The target was a DUF2505 domain-containing protein from Brevibacterium senegalense, and the sequence used may represent a single domain of it.

Target sequence: MRTFTLTGRSALPPTRLRAGLTDPDMWRGQGGEVTRGDDGTLTVDIPLAADSVPQSLARYVPESAALRMRVDPAAEAAAGSPQQARLTVTVPGAPVAVSVDLAAEEDGDGARVTADAEVSSSVPLLGPMVESAVEPVVRAQLREKLDQLVDLG

The starting binder was a helical minibinder of 80 residues: SLEERLARYLRRLQEYLEEHGMHDVAFVLMLHILYGREDLAEELLRDIAEDAPPEIREVIEELIEIVREMKRRREAAAAQ

The predicted pose of the binder on its target:
Amino acid sequence: MRTFTLTGRSALPPTRLRAGLTDPDMWRGQGGEVTRGDDGTLTVDIPLAADSVPQSLARYVPESAALRMRVDPAAEAAAGSPQQARLTVTVPGAPVAVSVDLAAEEDGDGARVTADAEVSSSVPLLGPMVESAVEPVVRAQLREKLDQLVDLG
Amino acid sequence: SLEERLARYLRRLQEYLEEHGMHDVAFVLMLHILYGREDLAEELLRDIAEDAPPEIREVIEELIEIVREMKRRREAAAAQ
Repeated sequence: MRTFTLTGRSALPPTRLRAGLTDPDMWRGQGGEVTRGDDGTLTVDIPLAADSVPQSLARYVPESAALRMRVDPAAEAAAGSPQQARLTVTVPGAPVAVSVDLAAEEDGDGARVTADAEVSSSVPLLGPMVESAVEPVVRAQLREKLDQLVDLG
Repeated sequence: SLEERLARYLRRLQEYLEEHGMHDVAFVLMLHILYGREDLAEELLRDIAEDAPPEIREVIEELIEIVREMKRRREAAAAQ
């Protein structure tokens, strides 16, 4: 299992950032499809050739390869308490999973946002290498989404 | 075993790719192996080898042989 943390700062308070976490448009990438579940979760399907791999390598990526992201916002927190969500990322058909705990905490008149990620794979013998290969791609994608979230204002 | 050899040589190549900032290449190679696309894995390995130092070319040649054997085993299993 590999872990990493990303942080960002927004001029908006945590409650406003929570609105971004639950906004399908925030999660919709180029070519992504977003479905909202009855429980308020979002499911986002992004073809790997479209968003996760440099164009020079796209011809090597199977067309069926995709990222599936699930966004599970926690219940809205009281004023002064962190707003939280859990992001789960999988590659259907591949034995790798990513979980991310997102938290937006008050920081002055705005917020500090933290993303704590875990990358795991159960592939015998290859698990650590799968995790190492996947982490930079996931980190870059998560960095981009975090930047979008904190820049909502 | 074939899997143990794969893991050893893949680890060596992955270290090289990461040391040279070639994370995207390592990711795509791993996808081919996970998805059983031995033909695409071999093609990518040959592309990497063109600019690799001799010790890494040797690692890649071993990986190509391993990937070809994986393909033979998969095809033999499918024919049964």

The site on the target was largely nonpolar. One part ran from L48 to E63 and included V53, P54, L57, R59, Y60 and P62. Another was the loop from V91 to P95, and the remainder was a mostly helical stretch from L125 to V137. All structures and binding effects described here were computed, and none was measured.

In the starting model, binder helix 2 lay across the site, with helix 1 beside target M129 and helix 3 beside target Y60. Each variant was made from, and compared with, the best design up to that point, termed the baseline. Residues named with numbers up to 47 belong to the binder, and those from 48 onward to the target.

## Variant 1: L31Y and H32W

The helix 2 substitutions L31Y and H32W were predicted to destabilize the complex. L31 had rested on target L48, whereas the tyrosine met P62 and V91. W32 kept the histidine's hydrogen bond to the Y60 backbone but shifted its packing from Y60 to P62. Neighbouring binder residues lost contacts with V53, P54 and L57, suggesting that the larger rings altered how the helix was seated. The starting design remained the baseline.

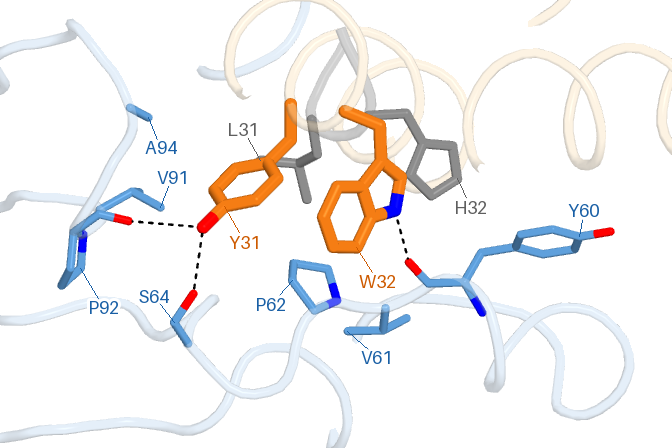
L31Y and H32W are shown with old side chains in gray, new ones in orange and target residues, including Y60, P62 and V91, in blue. Here and below, any dashes link polar atoms that lie close in one sampled model; the description keeps to bonds found in a majority of the models.

## Variant 2: Q14A

With Q14A in helix 1, the modelled interaction became weaker. Glutamine had lain against target M129 and hydrogen-bonded to its backbone, while alanine made no persistent contact. The hydrogen bond from binder E18 to S132 and the packing of binder M30 against M129 also disappeared. The glutamine probably helped to anchor this edge of the interface, and it was retained.

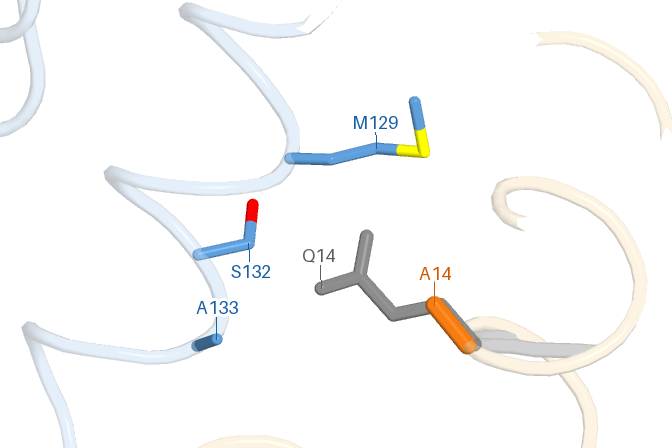
Q14A is shown beside target M129, S132 and A133.

## Variant 3: E18V and F27A

A variant combining E18V in helix 1 with F27A in helix 2 was far inferior by the score and was discarded. E18 had hydrogen-bonded to target S132, and F27 had covered V53, V134 and V137. No reliable binding arrangement emerged for the variant. Removing a large ring from a nonpolar patch was a plausible cause, although its effect could not be separated from that of E18V.

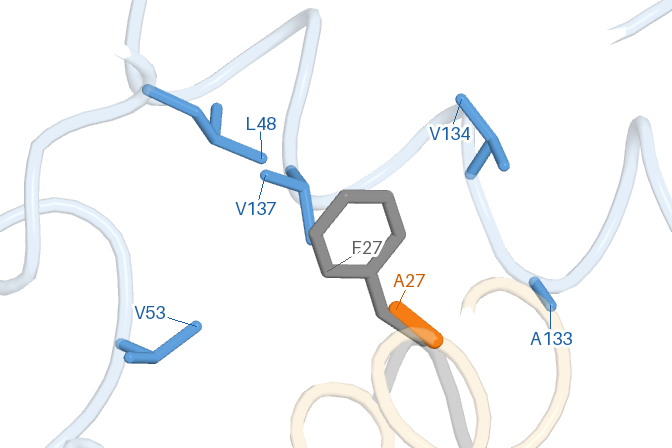
F27A is shown among target L48, V53, V134 and V137.

## Variant 4: E4V and Q14R

Together, E4V and Q14R in helix 1 were predicted to be severely damaging, and neither was kept. E4 had only grazed target L125, whereas Q14 had bonded to the M129 backbone. The variant could not be placed with confidence, so its contacts were unknown. Given the result for Q14A, the long, charged arginine was the likelier cause, but a contribution from E4V was not excluded.

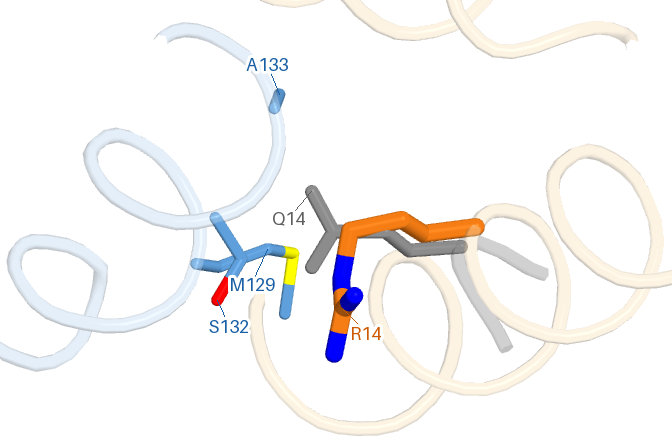
Q14R is shown next to target M129, S132 and A133.

## Variant 5: V28I and L31V

Introducing V28I and L31V into helix 2 weakened the modelled interaction, leaving the baseline unchanged. Position 28 went from touching target L57 and Y60 to touching V53, Y60 and V61. At position 31, packing against L48 gave way to a marginal contact with P62. Valine may have been too short there, and its branching near the backbone generally suits a helix less well than leucine does.

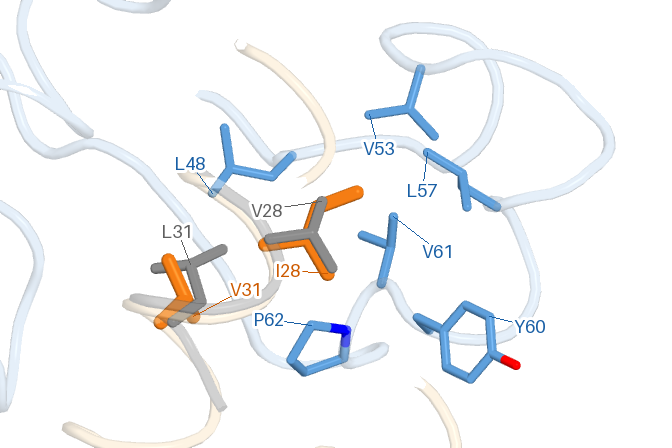
V28I and L31V are shown with target L48, V53, L57, Y60, V61 and P62.

## Variant 6: E18H and L34Y

The pairing of E18H in helix 1 with L34Y in helix 2 was inferior by the score and was not adopted. In the baseline, E18 bonded to target S132 and L34 sat against P95 and V130. The variant's position on the target was too uncertain to assign contacts. Tyrosine may have been too bulky for the leucine's space, though the histidine could also have been responsible.

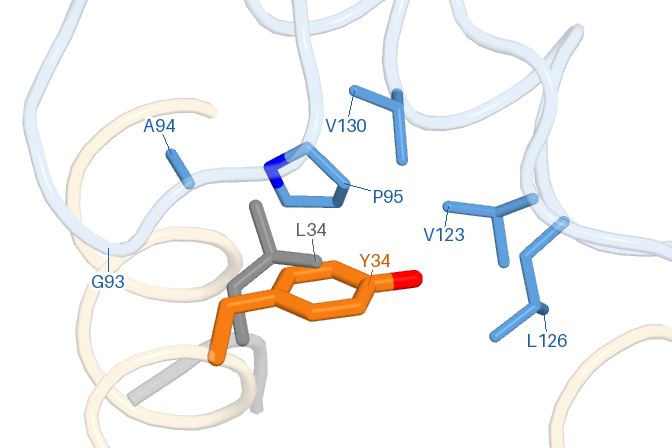
L34Y is shown near target A94, P95, V123 and V130.

## Variant 7: L34Q and E43L

L34Q in helix 2 and E43L in helix 3 were predicted to destabilize the complex greatly, so both were dropped. L34 had contacted target P95 and V130, and E43 had lain against Y60. No dependable model of the new interface was obtained. A long polar side chain might have been costly to bury at position 34, but this pairing did not isolate it.

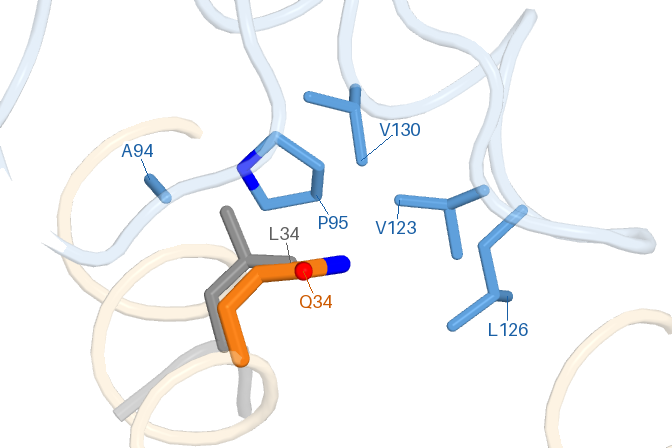
L34Q is shown with target P95, V123, L126 and V130.

## Variant 8: D24E and Y35M

With D24E and Y35M, at opposite ends of helix 2, the modelled interaction became stronger. E24 preserved the aspartate's contact with target P54. Y35 had touched P62 and A65 and hydrogen-bonded to the P92 backbone, whereas M35 settled against G93 and A94. Binder L34 also reached V123, although V28 and L31 lost some packing. Flexible methionine may have fitted the target loop better than a rigid ring, but the gain could be assigned only to the pair. This variant became the baseline.

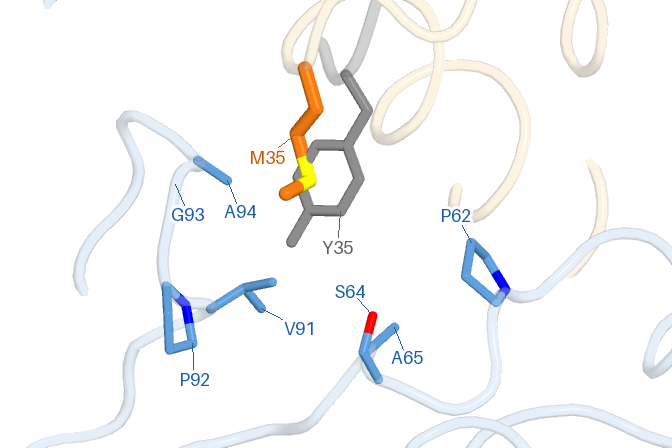
Y35M is shown beside target P62, A65, P92, G93 and A94.

## Variant 9: L10K and R37V

L10K in helix 1 and R37V in the loop after helix 2 were predicted to be tolerated, with essentially no net effect. Position 10 still touched target M129, and position 37 still touched P62. The hydrocarbon portions of lysine and arginine can pack much as aliphatic side chains do, which may explain why charged and nonpolar residues were exchangeable here. Neither substitution was carried forward.

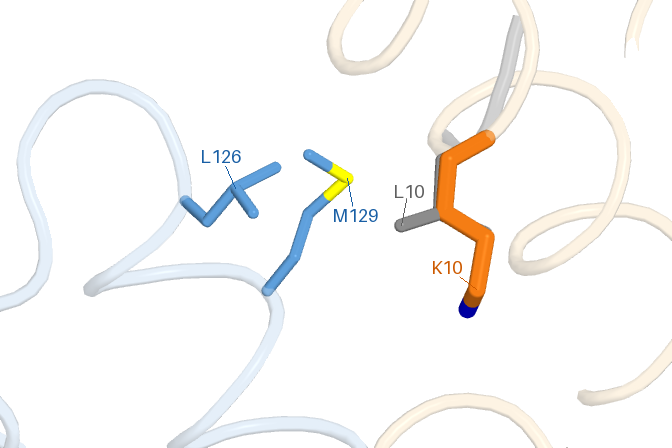
L10K is shown alongside target L126 and M129.

## Variant 10: H32N

The single substitution H32N in helix 2 was predicted to stabilize the complex, and it entered the baseline. Asparagine maintained the histidine's hydrogen bond to the backbone of target Y60 and added packing against P62. Binder V28, L31 and M35 gained contacts with Y60, P62 and A65, respectively, while L10 left M129 and the salt bridge from D47 to R59 was lost. The smaller amide apparently supplied the same bond while letting the helix sit more snugly.

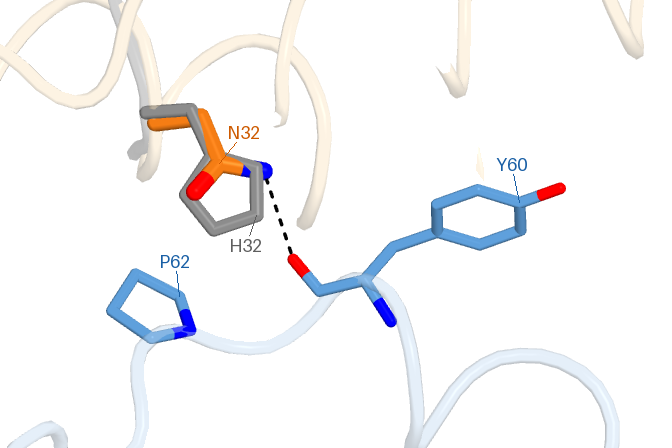
H32N is shown with target Y60 and P62.

## Variant 11: V25A and V28L

The variant carrying V25A and V28L in helix 2 was superior by the score and replaced the baseline. Alanine gave up most of the contact that V25 had made with target L57. L28 kept the valine's contacts with L57 and V61 and, in this model, reached V53 in place of Y60. Leucine's longer reach may have compensated for the smaller residue at position 25. Both new residues also favor helices more than valine does, which offered another possible explanation.

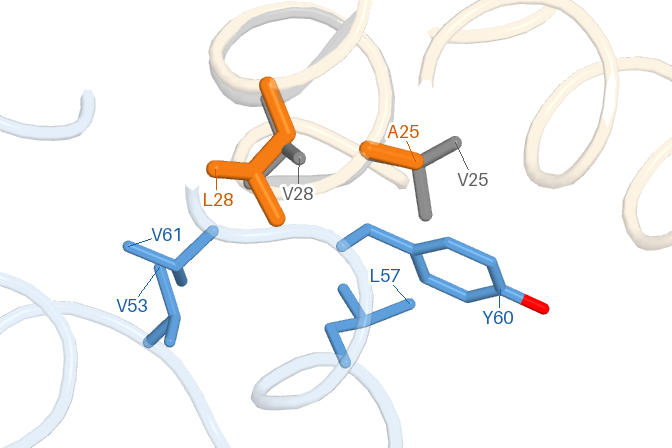
V25A and V28L are shown against target V53, L57, Y60 and V61.

## Variant 12: Q14F and E18N

In helix 1, the combination of Q14F and E18N was predicted to be damaging. Phenylalanine packed against target M129 and A133 but could not reproduce the glutamine's hydrogen bonds to the M129 backbone and S132. The shorter N18 scarcely reached S132, to which E18 had bonded. Added nonpolar contact seemed not to repay the loss of polar anchoring, and the baseline was retained.

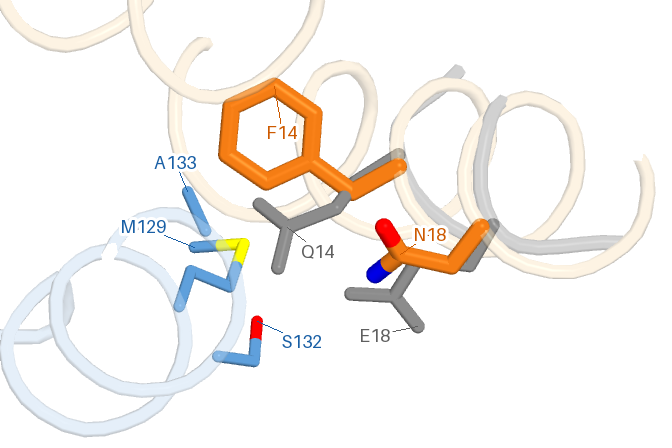
Q14F and E18N are shown near target M129, S132 and A133.

## Variant 13: L34I

L34I in helix 2 left the modelled interaction about as strong as before. Isoleucine retained the leucine's contacts with target P95 and V130 but not V123, and binder M35 gained G93. The exact branching of this side chain therefore appeared to matter little. Leucine stayed in the baseline.

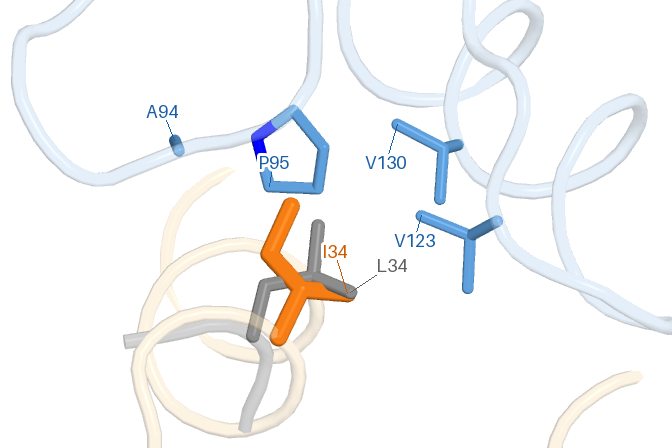
L34I is shown among target A94, P95, V123 and V130.

## Variant 14: F27L

On its own, F27L in helix 2 was predicted to destabilize the complex. Phenylalanine had spanned target L48, V134 and V137, whereas leucine reached only the valines. Binder L31 also lost P62, and L40 lost Y60. Hydrophobic character alone thus seemed insufficient, with the ring probably needed to bridge the two sides of the site. F27 was kept.

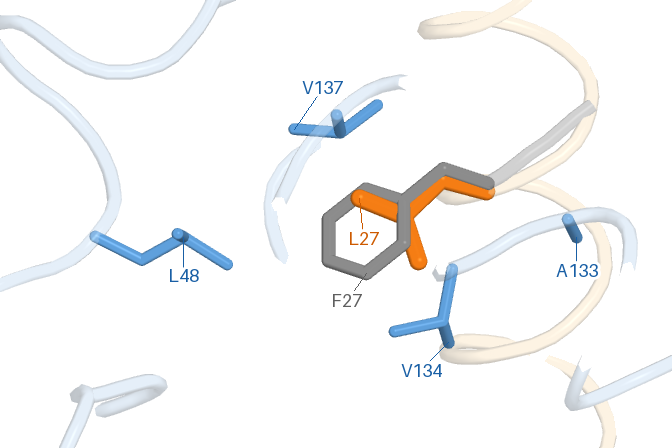
F27L is shown with target L48, A133, V134 and V137.

## Variant 15: E3M, A26N and L34T

E3M in helix 1, together with A26N and L34T in helix 2, was predicted to be advantageous, and all three were carried forward. Position 3 remained peripheral, near target L125 and now L126. N26 packed against A133, which alanine had only brushed. T34 kept P95 but relinquished V123 and V130, while binder R11 lost M129 and both Q14 and E18 lost their hydrogen bonds to S132. These contacts did not readily explain the gain, and no single substitution could be credited.

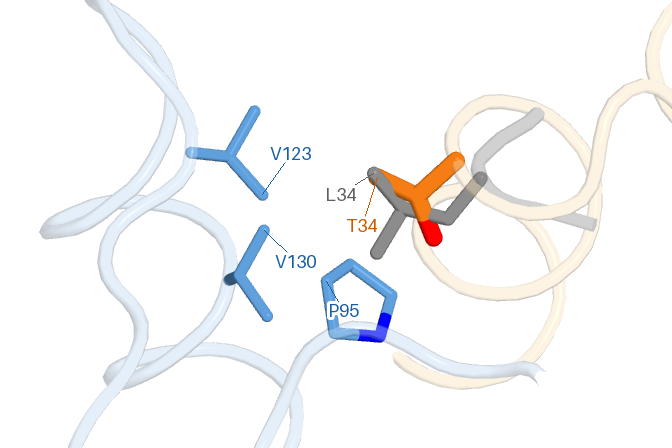
L34T is shown beside target P95, V123 and V130.

## Variant 16: E24I, F27W and L40E

When E24I and F27W in helix 2 were combined with L40E in helix 3, the modelled interaction weakened. I24 added target L57 to the existing contacts with V53 and P54, and W27 met the same residues as phenylalanine. L40 had rested on Y60 and P62, but glutamate only skimmed Y60, and binder L28, N32 and D47 also lost packing. A charge beside this nonpolar patch, or crowding by tryptophan, may have been unfavorable. The variant was set aside.

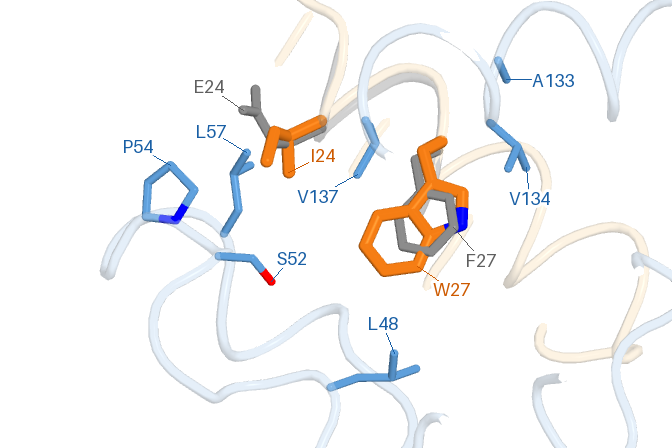
E24I and F27W are shown with target L48, P54, L57, V134 and V137.

## The final design and the preferences of the site

The best design was variant 15, which carried E3M, D24E, V25A, A26N, V28L, H32N, L34T and Y35M. It was far superior to the starting design by the score, and its interface was predicted with confidence.

Final sequence: SLMERLARYLRRLQEYLEEHGMHEANFLLMLNITMGREDLAEELLRDIAEDAPPEIREVIEELIEIVREMKRRREAAAAQ

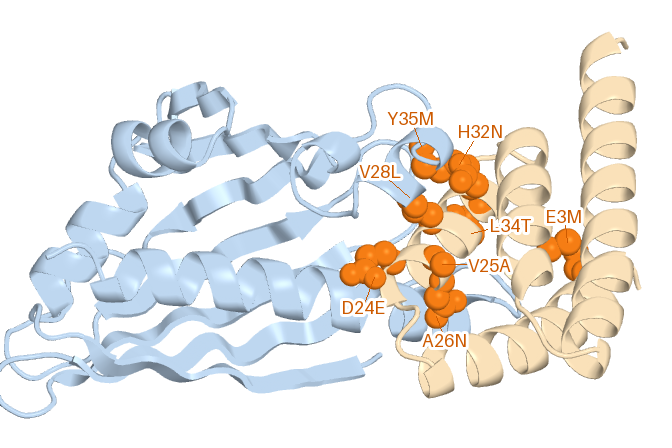
The final complex is shown with the target in pale blue, the binder in pale orange and the side chains that differ from the start as orange spheres.

The predictions favored a binder whose second helix presented a mainly nonpolar face to the target. At its centre, F27 bridged target L48, V134 and V137, and L28 covered V53, L57, Y60 and V61. M30 lay against M129, V130 and A133, L31 against P62 and V91, and M35 against P62, G93 and A94. Amide side chains were preferred at binder positions 14 and 32, where they hydrogen-bonded to the target backbone at M129 and Y60. Helix 3 surrounded Y60 with L40, E43, L44 and D47, and D47 again formed a salt bridge with R59 in the final model. Position 34 accommodated leucine, isoleucine or, alongside other substitutions, threonine.

The clearest changes to avoid, each predicted to be damaging in isolation, were shortening Q14 to alanine and replacing the F27 ring with leucine. Combined substitutions argued more tentatively against arginine or phenylalanine at position 14, alanine or tryptophan at 27, valine at 31, large rings at 31, 32 and 34, glutamine at 34 and glutamate at 40. Overall, the models favored nonpolar side chains sized to the surface, flanked by amides able to reach the target's backbone.